The target is a lipocalin-like domain-containing protein from Mucilaginibacter.

Target sequence: MKKFPLYTILTVIIFFISCKKDSNSVNKASIIGKWYWVEQTYTSYTNNVLTSTQDYTTTLDPTSYFEFDANGVFIEKPQDSMNVLDSGQYHIAGDSLYLKRNIDTRTTSYDIKKLTSTSLVIYSFSNEPPYSGSLEYTMKR

Starting minibinder sequence: DELEEQKELLEEVFEERYGKPEDAGHDPFYREVLRFIERAVKSGKLPSEDEIRSLIVVLAGPAD

A model of the two together, with the target as the first chain:
């Protein structure tokens, strides 16, 4: 009769990322089309204390837009651009919109806060102490 | 004139965060921030240094 030594505590914590997103995800088919900018707000913080809230809605160029197609391509007419357009690739994963402009090596991400047949609201927050900020765009079609 | 002051401030902040690019005028990130500042100045809303620094943080996106 053999008795194993009782005492060996080996704790292996394996954190499995459960892909159980049964909650709502944004319908990519509903983002397709041209979306005009109607509101823009910018908020800044220093040491996590609000330093400024700016509403640029009254100074927006109303001809500015994002346009998304069914092939994962977007076109952007930036604020105050003549006929200069930016283009790039986009995709949606969950509630996030990812944009990579052809002229840029970085991917920009936004939280999709609202996406209906007529309204698109996207939001970005970044924190690199002591500075942080948020940018919110409201778009309509 | 006000735009020149904001450009100088932007260059200082950009250098601190990214180092000196060989040609900042060709950096698409620098031009995007400059366009934002130009619009703000044109609207009479002169950005503070803290606002420019926060804007760069927001536009550069999350670090990884």

Nothing here has been measured; all structures and effects on binding are computed predictions.

With Ser43Tyr and Lys45Val introduced into the binder, predicted affinity holds steady. Ser43, on helix 2, has no lasting contact, whereas tyrosine reaches the target's Thr59. Loop position 45 only grazes target Gln54 as either residue. The added contact brings no evident benefit, and the starting design remains the baseline.

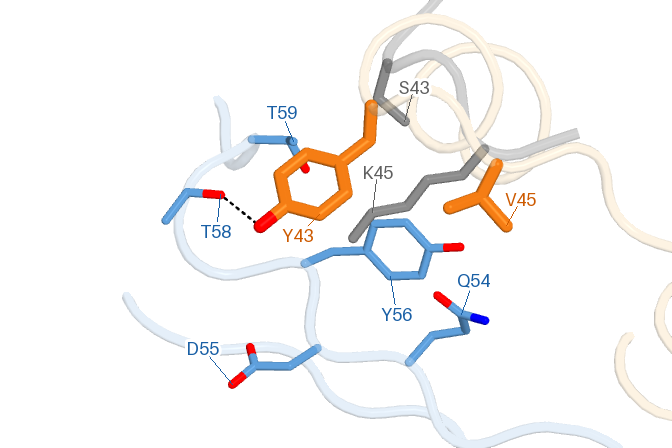
Ser43Tyr and Lys45Val near target Gln54 and Thr59, with old side chains gray, new ones orange and target residues blue. Here and below, any dashes link polar atoms that lie close in one sampled model; the text counts only contacts that most of the models share.

With Arg53Phe and Ser54Met on helix 3, the binder likely ranks below the baseline. Arg53 rests against target Tyr131, while Ser54 sits against target Ser44 and hydrogen-bonds to the backbone of Tyr45 and Ser132. Methionine cannot replace that hydroxyl, a plausible cost, but the variant cannot be placed reliably on the target and is dropped.

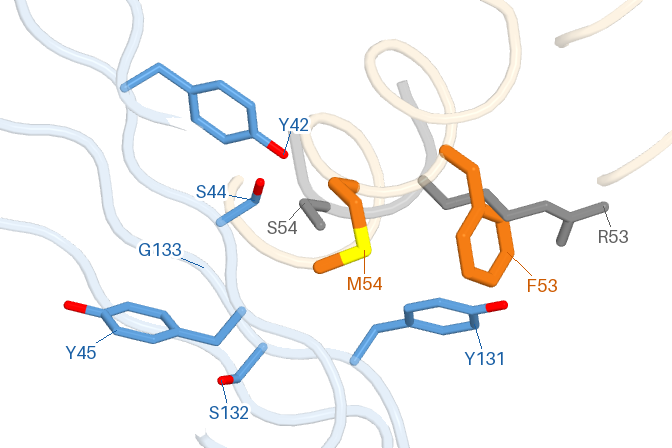
Arg53Phe and Ser54Met with target Ser44, Tyr45, Tyr131 and Ser132.

With Pro28Lys and Ser43Thr in place on helix 2, predicted binding is about the same. Lysine keeps the proline's contact with target Ile103 and adds a salt bridge to Asp86, while Thr43 finds no steady partner. Exposed ion pairs often barely repay the cost of shedding water, which may apply here. The baseline stands.

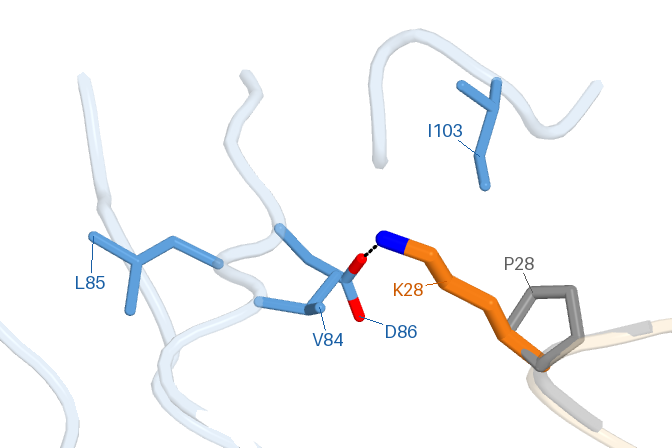
Pro28Lys near target Asp86 and Ile103, with the old binder superposed on the new pose.

Introducing Phe29Tyr on helix 2 and Ala60Leu on helix 3 leaves computed affinity level. Tyrosine still lies against target Arg106, and adds hydrogen bonds to Asp104 and Thr108. Leu60, like alanine, only brushes Arg106. Elsewhere, binder Ser54 loses its bond to the target's Tyr45 backbone, so gains and losses may cancel. Neither mutation is kept.

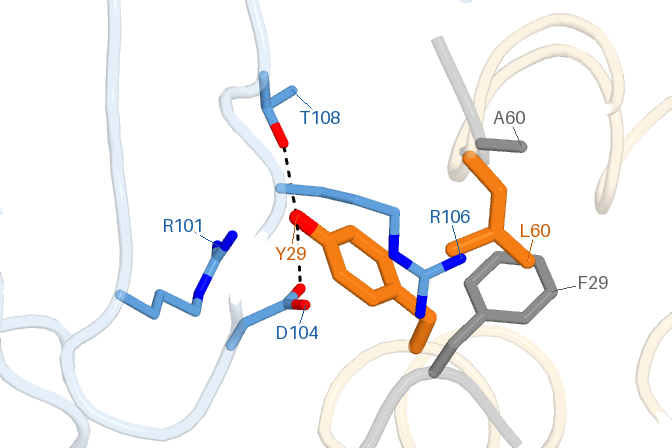
Phe29Tyr and Ala60Leu near target Asp104, Arg106 and Thr108.

With Arg17His and Glu51Arg, the binder likely ranks far below the baseline. Arg17, on helix 1, forms a salt bridge with target Glu128, which the shorter, mostly neutral histidine would struggle to maintain. Glu51, on helix 3, hydrogen-bonds to target Ser52 and, through its backbone, to Tyr42; arginine reverses its charge. No dependable pose emerges to separate the effects, and both mutations are discarded.

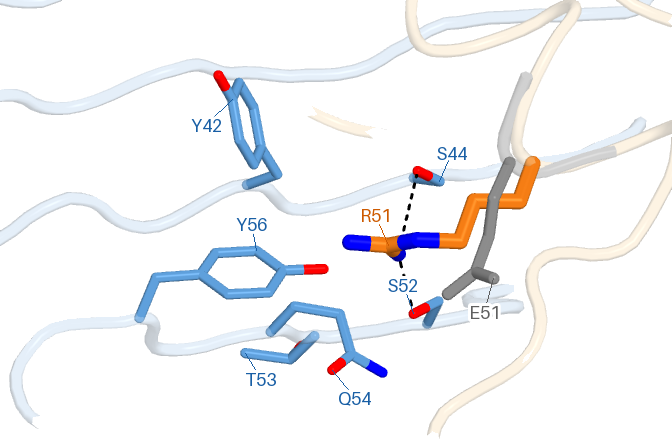
Glu51Arg near target Tyr42, Ser52 and Gln54.

With Ser54Trp and Val57Thr in place, predicted binding is weaker than the baseline's. Tryptophan probably overfills the serine's site, and threonine puts a hydroxyl where Val57 of helix 3 nestles against target Ser126, Asn127 and Glu128. The variant's position on the target is uncertain, so neither explanation is established. The baseline is unchanged.

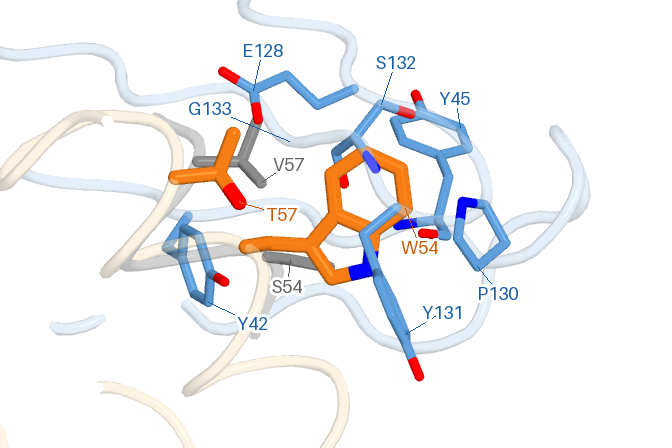
Ser54Trp and Val57Thr near target Tyr45, Glu128 and Ser132, with the variant superposed on the earlier design's pose.

With Phe29Arg and Phe36Val introduced on helix 2, predicted affinity rises. Val36 keeps the phenylalanine's contact with target Tyr56, and Arg29 lies against target Arg106 despite their like charges. Binder Pro28, Arg35 and Ala40 now meet target Asp104, Pro78 and Tyr56, respectively. Removing the bulky rings may let the helix settle closer, although neither mutation is tested alone. This variant becomes the baseline.

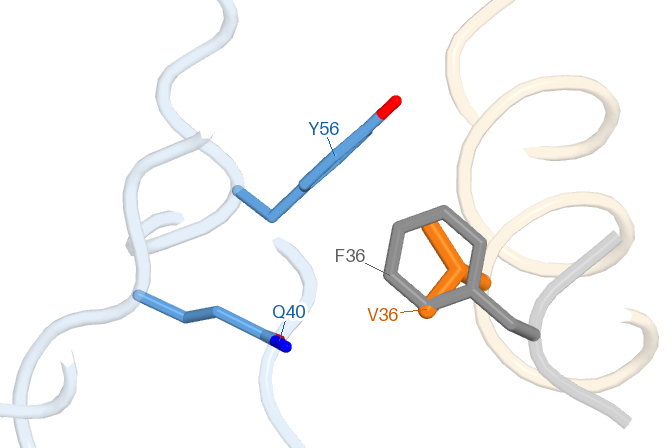
Phe36Val beside target Gln40 and Tyr56.

With Arg39Leu and Ser43Gln, also on helix 2, the binder likely ranks above the baseline. Position 39 gives up a hydrogen bond to target Gln40 and a contact with Gln79 to fit against Tyr56, Thr59 and Leu60, its backbone bonding to Thr59. Gln43 reaches farther than serine, lying along target Tyr56 and Thr59 and hydrogen-bonding to Thr58 and the Asp55 backbone. Binder Arg31 and Glu32 also gain salt bridges to target Asp80 and Arg101. Fuller coverage of the Tyr56 loop plausibly helps, and both mutations are carried forward.

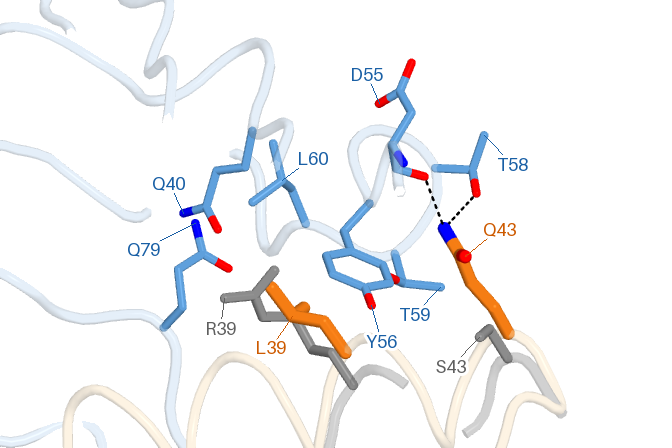
Arg39Leu and Ser43Gln with target Asp55, Tyr56, Thr58, Thr59 and Leu60.

With Arg31Met and Arg53His in place, modelled binding is about the same. Methionine forfeits the salt bridge from helix 2 to target Asp80, while histidine preserves the contact with target Tyr131. That bridge therefore appears dispensable, and position 53 seems to accept a small ring. The baseline is retained.

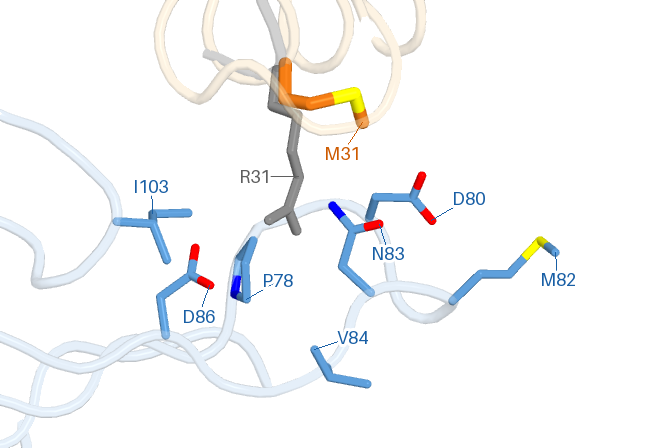
Arg31Met near target Asp80.

Introducing Glu32Asp and Lys45Asn raises predicted affinity. Both shorter side chains keep existing interactions: Asp32, on helix 2, pairs with target Arg101, and Asn45, in the loop, hydrogen-bonds to target Gln54. Shorter chains may lose less freedom on binding, but the contacts do not explain the gain, particularly as binder Arg35 loses a salt bridge to target Asp86 and approaches the like-charged Arg101. The pair joins the baseline.

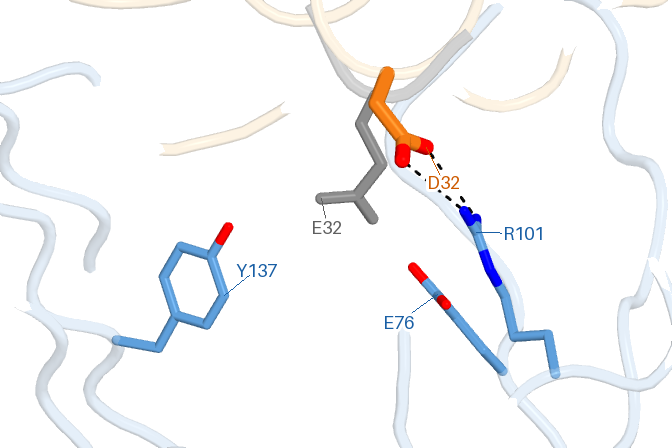
Glu32Asp near target Arg101.

With Arg17Lys and Leu39Arg, the binder likely ranks alongside the baseline. Lysine maintains the salt bridge to target Glu128. The restored Arg39 covers target Tyr56, Thr59 and Leu60 as leucine does, and also bonds to Gln79 and Asp80, while binder Arg35 loses Asp80. Position 39 thus seems to need an aliphatic stretch, which either residue supplies. The baseline keeps Arg17 and Leu39.

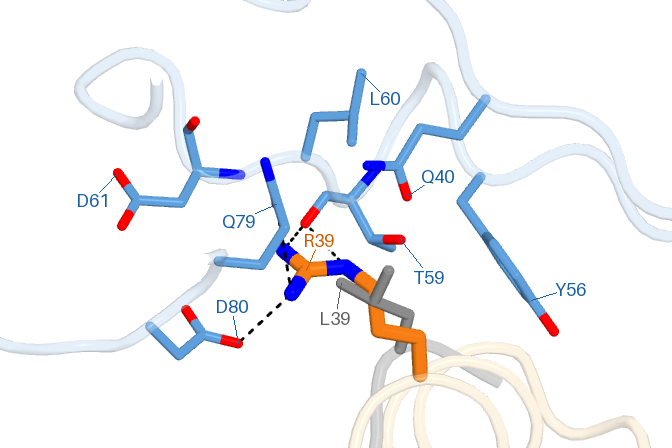
Leu39Arg with target Tyr56, Thr59, Leu60, Gln79 and Asp80.

With Glu51Lys and Ser54Met in place, predicted binding is weaker. Lys51 abandons the hydrogen bond to target Ser52 and leans on Gln54. Met54 touches target Ser44 and Gly133 but lacks the serine's bonds to the target backbone, and binder Val58 loses contact with target Ser134. Nonpolar contact apparently substitutes poorly for these polar links, and the variant is set aside.

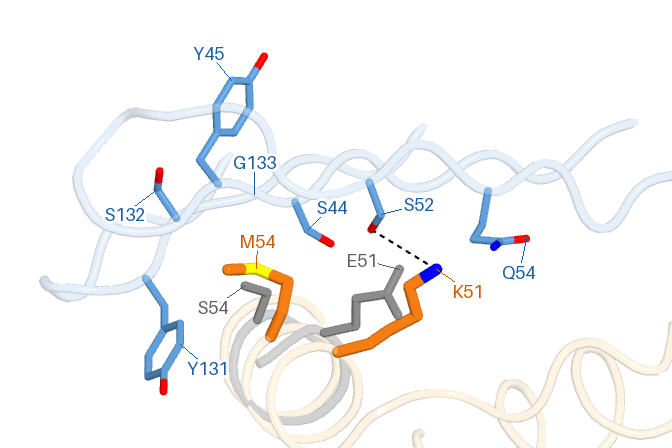
Glu51Lys and Ser54Met near target Ser44, Ser52, Gln54 and Gly133.

With Ala40Ser and Pro47Leu introduced, computed affinity rises. On helix 2, serine turns a simple contact with target Tyr56 into a hydrogen bond. In the loop, leucine reaches target Gln54, whereas proline has no steady partner. The backbones of binder Glu51 and Leu55 regain bonds to target Tyr42, and binder Val58 meets target Phe125, although binder Leu39 and Gln43 lose bonds to target Thr59 and Thr58. Better seating of helix 3 may explain the balance. This is the new baseline.

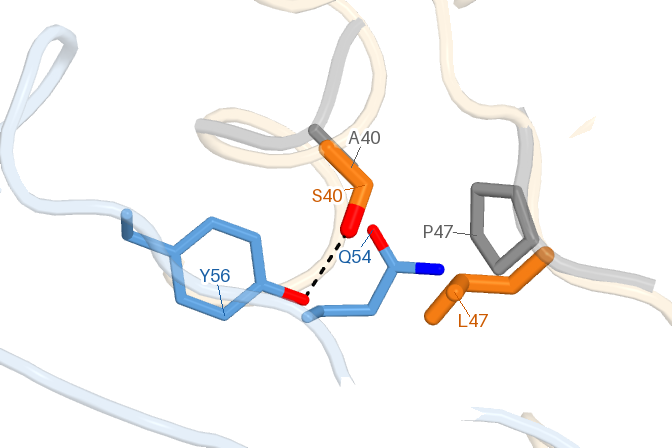
Ala40Ser and Pro47Leu beside target Tyr56 and Gln54.

With Glu8Ala and Pro62Asn, the binder likely ranks below the baseline. Position 8, on helix 1, stays clear of the target. Pro62, in the tail, only skims target Arg106 and Glu128, whereas asparagine hydrogen-bonds to Ser124 and the Ser109 backbone. However, binder Val58 loses target Phe125. Losing proline's rigidity may cost more than the new bonds return, and neither mutation is kept.

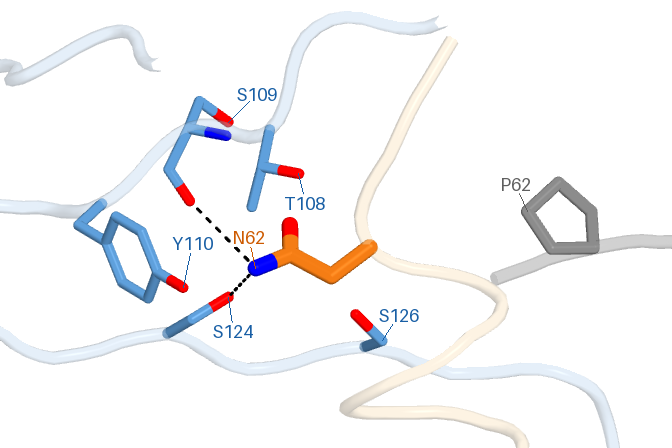
Pro62Asn near target Ser109 and Ser124, with the old binder superposed on the new pose.

With Arg29Glu and Ser54Trp in place, predicted binding is far weaker. Glutamate should complement target Arg106 better than arginine does, but tryptophan again removes the hydroxyl and adds bulk at position 54. The bulky ring is the likelier cause, though no trustworthy pose is available to confirm it. The baseline stands.

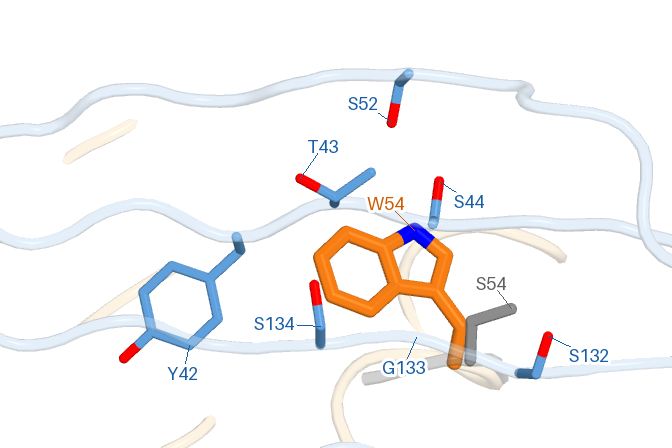
Ser54Trp near target Tyr42, Ser44, Ser132 and Gly133.

Introducing Pro62Asn and Asp64Gln lowers predicted affinity. The previously loose tail forms backbone-to-backbone hydrogen bonds, Asn62 with target Ser109 and Gln64 with target Thr107. Meanwhile binder Pro28, Ser40 and Glu51 lose their links to target Ile103, Tyr56 and Tyr42, respectively. Attaching the tail may shift the helices out of position, and the variant is dropped.

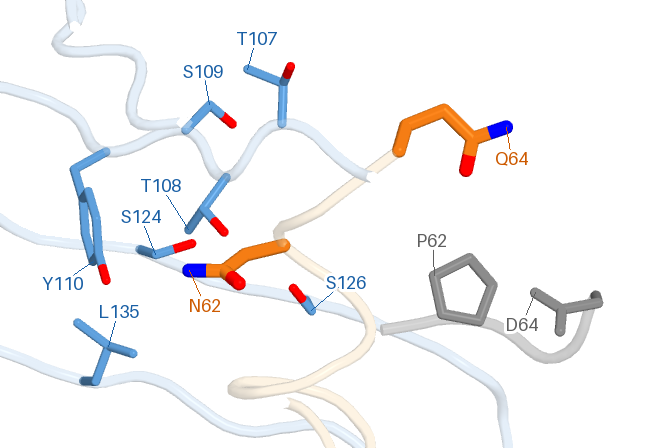
Pro62Asn and Asp64Gln near target Thr107 and Ser109, with the old binder superposed on the new pose.

The best design carries Phe29Arg, Glu32Asp, Phe36Val, Arg39Leu, Ala40Ser, Ser43Gln, Lys45Asn and Pro47Leu. It is predicted to bind far better than the starting design, with a confidently modelled interface.

Final sequence: DELEEQKELLEEVFEERYGKPEDAGHDPRYRDVLRVIELSVKQGNLLSEDEIRSLIVVLAGPAD

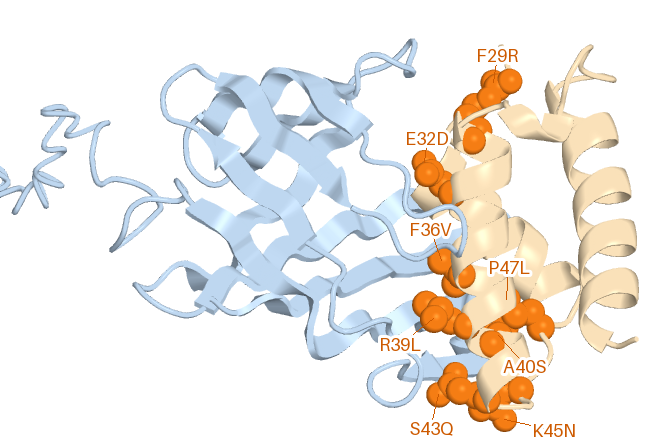
The final complex, with the target pale blue, the binder pale orange and side chains that differ from the start as orange spheres.

The predictions favor a binder whose helix 3 sits closely against the target's strands. Small, polar Ser54 bonds to the target backbone at Tyr45 and Ser132, Glu51 bonds to target Ser52, and nonpolar Leu55, Val57 and Val58 cover target Tyr42 and the strands around Ser126 and Gly133. On helix 2 and the following loop, they favor compact Val36 and Ser40 against target Tyr56, leucine or arginine at 39, polar Gln43 beside target Thr59, and Asn45 and Leu47 near target Gln54. An acid at binder position 32 suits target Arg101, and arginine or lysine at 17 suits target Glu128.

The predictions disfavor bulk at binder position 54, positive charge at 51 and asparagine in place of Pro62, although each appears only alongside another mutation. Extra hydrogen bonds or salt bridges at the edges bring no dependable predicted gain, especially when they come at the expense of contacts the helices already make.